Editing a minibinder against a DUF4390 protein

A phenylalanine on a loop of the target sat ringed by side chains from two helices of the starting design, an 88-residue minibinder. The target was a DUF4390 domain-containing protein from a Deltaproteobacteria bacterium. Every structure here, and every gain, loss or tie, was estimated by computation rather than measured.

Target sequence: MKATFDYSTALVPSHAKLIASGLPTTVSMRAYVFQDRTSFPVALTIKTCRIVYDVWDEYYRLSISQSGAASMEARAPNLEGVLRRCGRVTDFGLVDRGMLQPGVSYYVAVVVDVDPTTMWQHRLDRWIANPTGPMIPFDATTNGISRMTFRTASFLP

Starting binder: GLTPEQRRAIAERIRRLRRPARRRLEIAYFFLIDRYAARASAAAEGAAGSEEYLRELERLRREAKREFMANFGLPEDVVDELFRLFAQ

A model of the two together, with the target as the first chain:
């Protein structure tokens, strides 16, 4: 099953300024496939885009990976080109059709993070995995991090 | 408490899971992280550093583990080891 999403609005103007100054930034899109009225997804597909502006040659260098595949390198001459490659997916494979049951209703839930550091999820992972360790405070004022979420209407495969 | 032998036995049991079953557990783990990240961030905005905030984080951790255990029919010690393995 394939889907098309545009999440380019997750990359706000403050991110554009940081990228233009040479600060590496990661855009992570996670697409979960749920069966209606269930608590946990049946599939997950990830697209990650690492963006670095080359101030000498004046272009954006993009490292793009999907679900553990080898990274693909690309260039973009401007921010619009970055958004086309890193802020959307077209005919993006989510799950094999054979994994979906006929007559069962599903939906896709999407989470997008724009993160100059990539450490936020790692901190939460360690907190959840360490039941006897100290609580690590989560600070929503962490600079540059934003999250966007949305879901599709339910569908029959 | 788990002895070193008990932990090793649990880890070996987890290594023997068939790839689709292990992947399903891993996907569920990532979803839990995403869901609780939003709730943890919201709790921080109102009370970062307070005892109330820390109690809410602990409540969220217990809730996440309980839901995982119930959904997959797994005992707590297995879920603790799964979370430790997936967090790497």
């Amino acid at each position: 099953m394939k889907a098309t999403f545009d999440y380019s609005t997750a990359l706000v103007p403050s991110h554009a300024k940081l990228i233009a100054s040479g600060l590496p930034t990661t855009v992570s899109m996670r697409a979960y496939v749920f069966q209606d009225r269930t608590s946990f997804p049946v599939a997950l597909t990830i697209k990650t885009c690492r963006i670095v502006y080359d101030v000498w040659d004046e272009y954006y260098r993009l490292s793009i990976s999907q679900s553990g595949a080898a990274s693909m390198e690309a260039r973009a001459p401007n921010l619009e080109g970055v958004l086309r490659r890193c802020g959307r997916v077209t005919d993006f494979g989510l799950v094999d059709r054979g994994m979906l049951q006929p007559g069962v209703s599903y939906y896709v839930a999407v989470v997008v993070d724009v993160d100059p550091t990539t450490m936020w999820q790692h901190r939460l992972d360690r907190w959840i995995a360490n039941p006897t360790g100290p609580m690590i405070p989560f600070d929503a004022t962490t600079n540059g991090i934003s999250r966007m979420t949305f879901r599709t209407a339910s569908f029959l495969p | 408490g788990l002895t070193p032998e008990q932990r090793r036995a649990i880890a070996e049991r987890i290594r023997r899971l068939r790839r689709p079953a292990r992947r399903r557990l891993e996907i569920a783990y990532f979803f839990l992280i995403d869901r609780y990240a939003a709730r943890a961030s919201a709790a921080a905005e109102g009370a970062a550093g307070s005892e109330e905030y820390l109690r809410e984080l602990e409540r969220l951790r217990r809730e996440a583990k309980r839901e995982f255990m119930a959904n997959f029919g797994l005992p707590e010690d297995v879920v603790d080891e799964l979370f430790r393995l997936f967090a790497q």

That phenylalanine was the target's Phe40. Nearby, the target's strands presented Tyr32, Phe34, Leu44, Arg30 and Arg147, and a helical stretch presented Trp120, Leu124, Trp127 and Ile128. The binder met this site mainly with its second and third helices. Each step below edited the running best, initially the starting design.

The first step made E45W, L57V and F83M, and the predicted outcome was a large loss. No binding pose could be modelled with confidence. The binder's Glu45 had no stable contact, but its Leu57 had rested on the target's Trp127, Met135 and Phe138, and its Phe83 on Ile128 and Ala129. A shorter valine and a flexible methionine may have covered these nonpolar surfaces poorly.

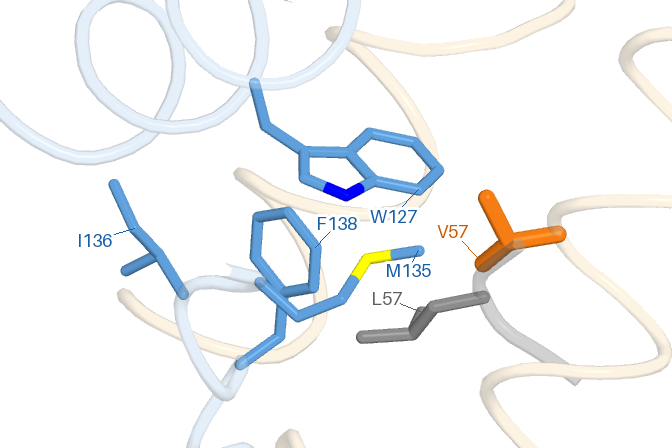
L57V near the target's Trp127, Met135 and Phe138, laid onto the earlier pose, with the old side chain gray, the new one orange and target residues blue. Only one of the repeated predictions is pictured each time, with dashes for its possible hydrogen bonds; the discussion ignores those that don't recur across predictions.

For F31R with L57Y, the computed call was much worse, again without a reliable pose. The binder's Phe31 had nestled among the target's Tyr32, Phe34, Phe40 and Pro41. Arginine would bring a charge into that cluster of rings, while tyrosine would add bulk and a hydroxyl where Leu57 had fitted. Either could have been responsible.

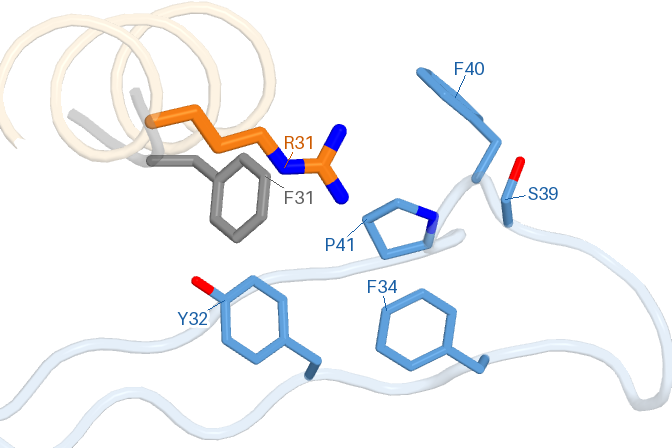
F31R beside the target's Tyr32, Phe34, Phe40 and Pro41.

The variant carrying D34V and R84L was predicted to bind far less strongly than the running best, and its placement was uncertain. The binder's Asp34 had formed salt bridges with the target's Arg30 and Arg147 and a hydrogen bond with Tyr32, which valine's side chain cannot do. The binder's Arg84 had only grazed the target, so losing the aspartate was the likelier cause.

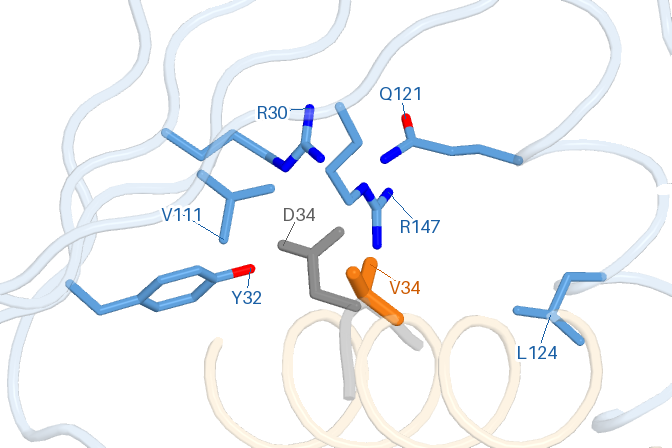
D34V, laid onto the earlier pose, near the target's Arg30, Tyr32 and Arg147.

F31M with L32Y showed sharply reduced binding in the prediction, with no dependable pose. Methionine kept binder position 31 nonpolar but gave up the flat ring, and tyrosine enlarged the neighboring Leu32, which had leaned on the target's Phe40. Greasiness alone may not have been enough here.

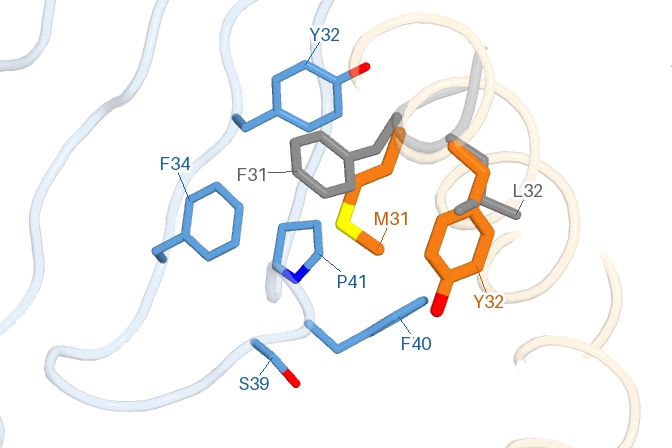
F31M and L32Y near the target's Tyr32, Phe34 and Phe40.

Once I27E, L32V and A40K were made, the binder was expected to grip far more loosely, and it could not be placed reliably. Its Ile27 had lain against the target's Pro41, Ala43 and Leu44, and its Ala40 against Phe138. Both became charged, plausibly a poor match for those nonpolar partners, while valine shortened the side chain facing the target's Phe40.

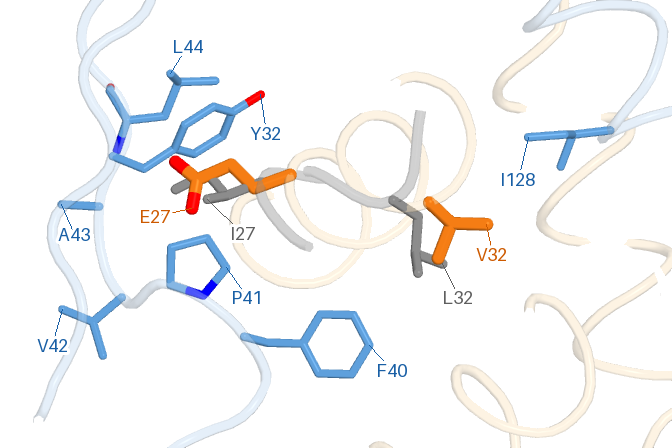
I27E and L32V, laid onto the earlier pose, near the target's Phe40, Pro41, Ala43 and Leu44.

The F31Y, L32H and R61N variant was predicted to lose affinity. In a shifted pose, the binder's Tyr31 kept the phenylalanine's partners, but His32 only brushed the target's Phe40. The binder's Arg61 had stretched along the target's Trp127, Pro131 and Met135 and hydrogen-bonded to the Asn130 backbone, and the shorter asparagine held none of this. The contacts pointed more to positions 32 and 61 than to the new ring.

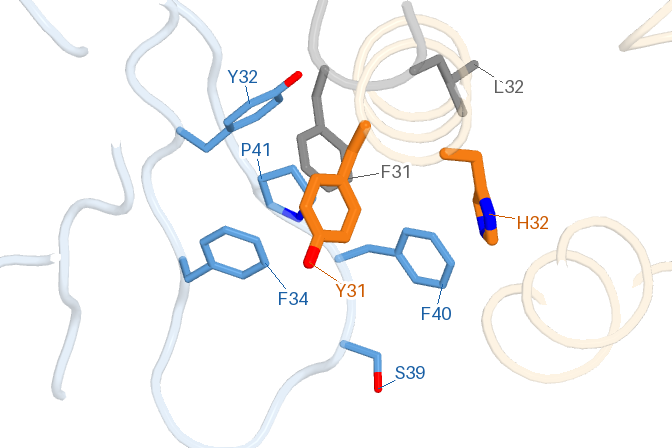
F31Y and L32H beside the target's Tyr32, Phe34, Phe40 and Pro41.

The modelled outcome for I33L with A44G was a wash. The binder's Leu33 kept the target's Asp125 and Ile128 but let go of Leu124, and Gly44 gave up alanine's contact with Asp139. The hydrogen bond from the binder's Arg61 to Asn130 also disappeared, so these contacts seemed dispensable. The starting design remained the running best.

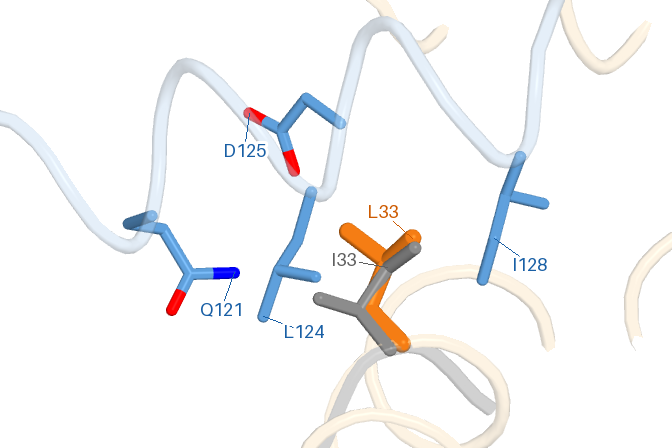
I33L near the target's Leu124, Asp125 and Ile128.

For F30W, R61V and E67F, the predicted call was much worse, and no trustworthy pose emerged. Tryptophan added bulk where the binder's Phe30 had met the target's Leu44, and phenylalanine replaced a glutamate lying against the target's Phe40. Valine, like asparagine earlier, was probably too short to stand in for the binder's Arg61, though the edits could not be separated.

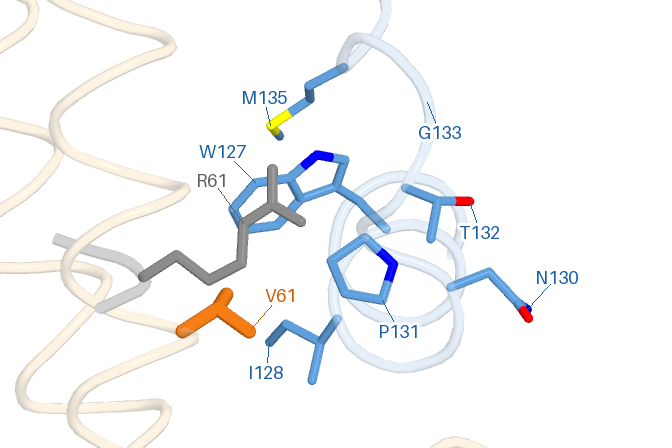
R61V near the target's Trp127, Asn130, Pro131 and Met135.

With R18P and I33V, the binder was computed to bind more strongly than the running best. Its position 18, in a loop, made no lasting target contact before or after. Its smaller Val33 kept the target's Ile128 while releasing Leu124 and Asp125. The contacts did not explain the gain, though proline may have stiffened the loop or valine eased the fit. Both edits were carried forward in the new running best.

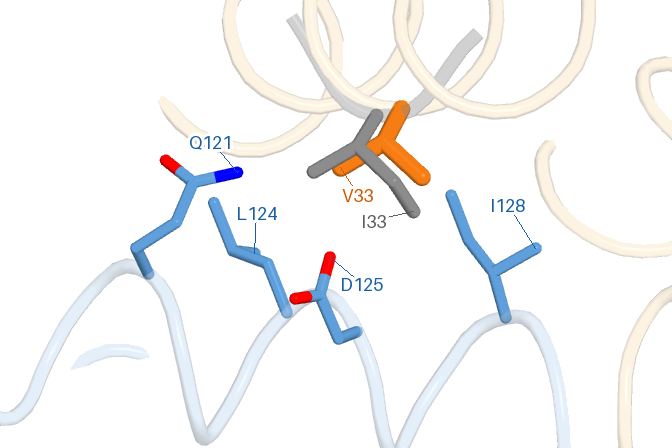
I33V near the target's Leu124, Asp125 and Ile128.

The S41L and F83L variant showed greatly reduced predicted binding. The binder's Ser41 had scarcely reached the target, whereas Leu41 pressed on the target's Trp120, as did the binder's Ala37. Meanwhile the binder's Leu83 kept Ala129 but lost Ile128. The added contacts may have reflected crowding, or failed to make up for the missing ring.

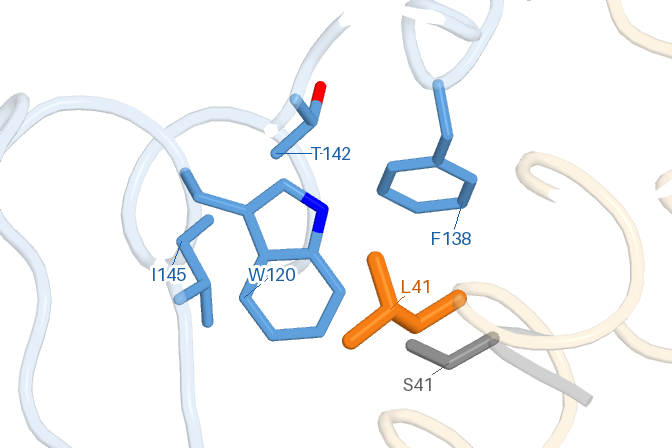
S41L near the target's Trp120 and Phe138.

After E67K and R84T, the binder was expected to hold on about as tightly as the running best. Its Lys67 only skimmed the target's Phe40, and Thr84 was as marginal at Ala129 as arginine had been. Its Ala44 and Tyr53 also slipped off Phe138. Tolerance of a charge reversal suggested that position 67 was peripheral. Neither edit was kept.

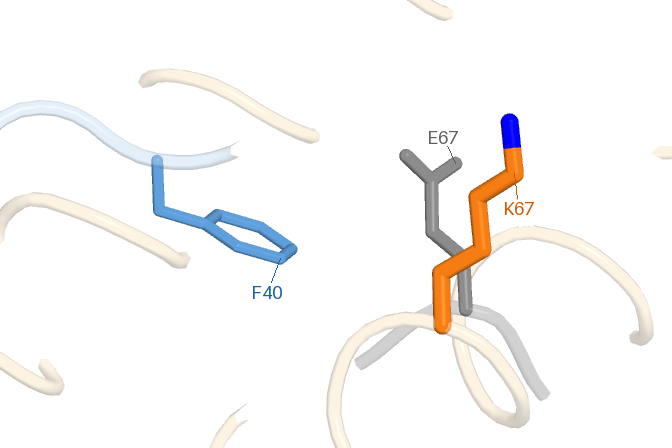
E67K beside the target's Phe40.

R24Q, D34E and L60Q together were predicted to cost affinity. The binder's Glu34 still paired with the target's Arg30 and Tyr32 but lost both links to Arg147, and the pose moved. The new glutamines dropped contacts with the target's Val42 and Trp127, respectively. Glutamate kept the charge, but its extra carbon may have spoiled a geometry that served both arginines.

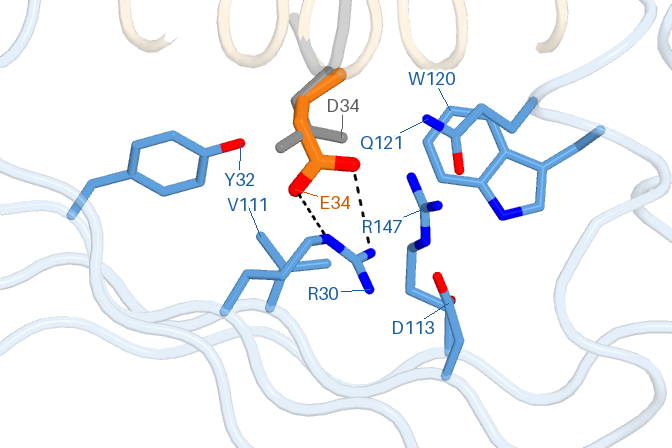
D34E among the target's Arg30, Tyr32, Asp113 and Arg147.

The computed outcome for V33I, F72K and F83M was a large loss. The binder's Phe72 had touched the target's Phe40, and its Phe83 had covered Ile128 and Ala129, but neither replacement held a contact. The pose shifted, and the binder's Ile33 met Phe138 instead of Ile128. Since the starting design had also carried Ile33, the two lost rings were the stronger suspects.

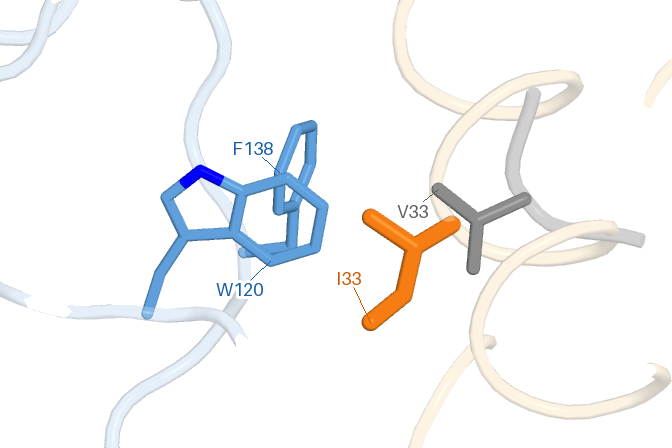
V33I near the target's Trp120 and Phe138, with the old binder laid onto the new pose.

For L32F, A40K and R61D, the modelled call was much worse. The binder adopted a different pose, in which its Phe32 and Asp61 had no stable partners and its Lys40 met the target's Thr141 instead of Trp127 and Phe138. A long lysine may not have fitted where alanine had, and aspartate lacked the reach of arginine along the target's Trp127.

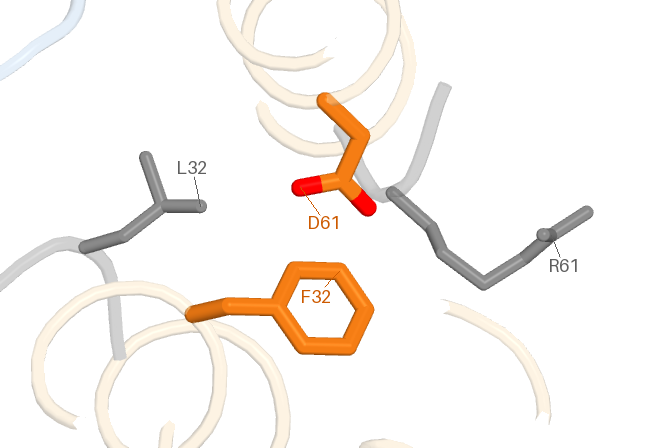
R61D and L32F, with the old binder laid onto the new pose and no target residue near enough to draw.

The variant with F31E, R61N and F83L was predicted to bind far less strongly, and no convincing pose was found. Glutamate would put a charge among the target's Tyr32, Phe34 and Phe40, where burying it should be costly. The other edits shortened binder side chains that had both touched the target's Ile128, so any of the three could have contributed.

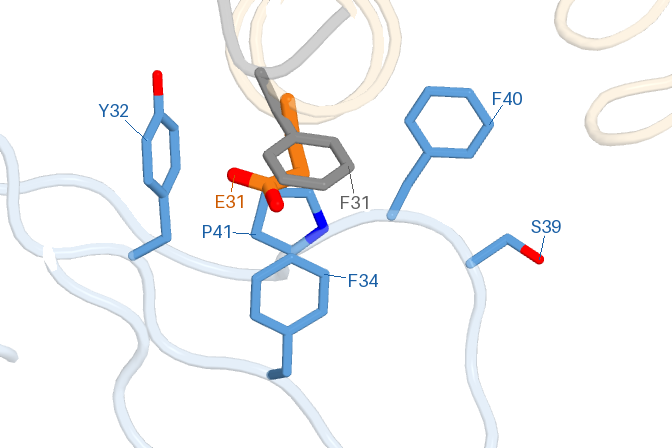
F31E, laid onto the earlier pose, near the target's Tyr32, Phe34, Phe40 and Pro41.

The F30V, Y36M and E45R variant showed improved predicted binding. The binder's Val30 kept the target's Leu44 and fitted against Tyr32, although backbone hydrogen bonds from binder positions 30 and 31 to Tyr32 were lost. Its Met36 settled on Leu124 and Ile128, where tyrosine had only grazed Trp127 and Ile128, and its Ala37 moved from Leu124 to Trp120. Binder position 45 still had no lasting partner. Slimmer nonpolar side chains may have seated the helix better, and all three edits entered the running best.

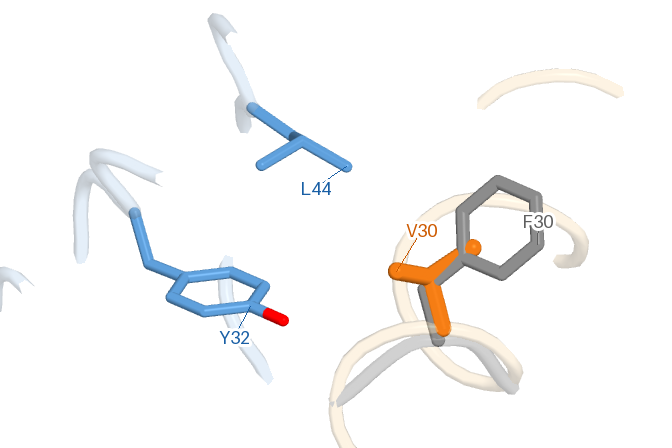
F30V beside the target's Tyr32 and Leu44.

Once M36H and S41N were made, the binder was expected to grip more loosely than the running best. Its His36 touched the target's Trp127 but abandoned Leu124 and Ile128, while Asn41 made only glancing contacts around Trp120 and Phe138. The binder's Leu32, Leu54 and Phe68 also lost partners. A polar ring probably suited this aliphatic patch less well than flexible methionine.

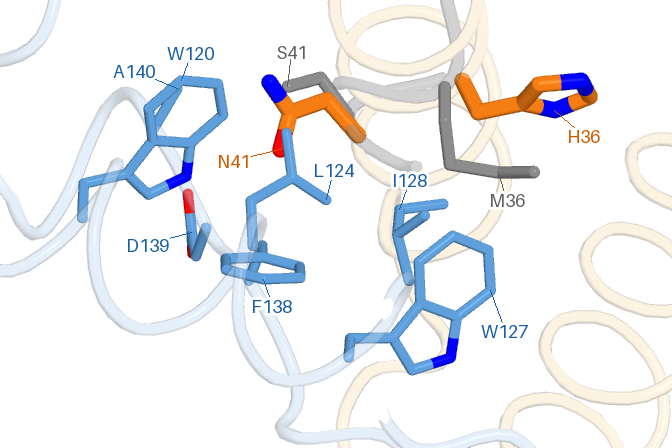
M36H and S41N near the target's Trp120, Leu124, Trp127, Ile128 and Phe138.

The A21V, G49S and S50E variant was predicted to keep the affinity of the running best. The binder's position 21 stayed out of contact, while its Ser49 newly brushed the target's Phe138 and its Glu50 lay against that ring. Polar side chains on an aromatic surface apparently added little, and the edits were not kept.

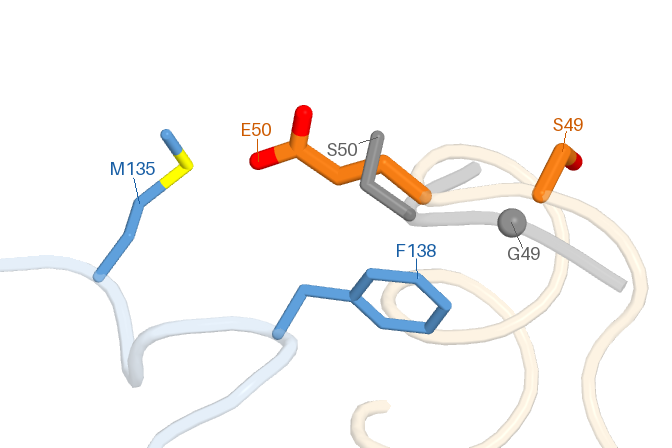
S50E and G49S near the target's Met135 and Phe138.

The best design overall carried R18P, F30V, I33V, Y36M and E45R. It had a confidently modelled interface and was predicted to bind far better than the start.

Final binder: GLTPEQRRAIAERIRRLPRPARRRLEIAYVFLVDRMAARASAAARGAAGSEEYLRELERLRREAKREFMANFGLPEDVVDELFRLFAQ

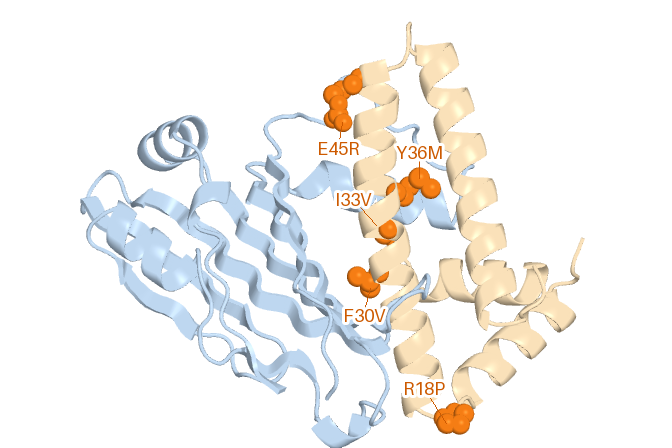
The final complex, with the target pale blue, the binder pale orange and side chains that differ from the start as orange spheres.

Because edits always came in groups, the lessons for single positions remained inferences. The predictions favored a binder anchored by its second helix, with Phe31 among the target's Tyr32, Phe34, Phe40 and Pro41, and a short, acidic Asp34 linking the target's Arg30, Tyr32 and Arg147. Around these they favored aliphatic side chains: the binder's Ile27 and Val30 at the target's Leu44, and its Leu32, Val33 and Met36 along the target's helix at Leu124, Asp125 and Ile128. Farther out, they favored keeping the binder's Leu57 and long Arg61 on the target's Trp127, and its Phe83 on Ile128 and Ala129.

The predictions disfavored variants that put charge at binder positions 27, 31, 40 or 72, shortened Arg61, enlarged Ser41, or replaced Asp34 or Phe83, even with similar residues. Extra contacts alone did not bring a predicted gain. The designs that fared best kept the aromatic and acidic anchors and surrounded them with nonpolar side chains of modest size.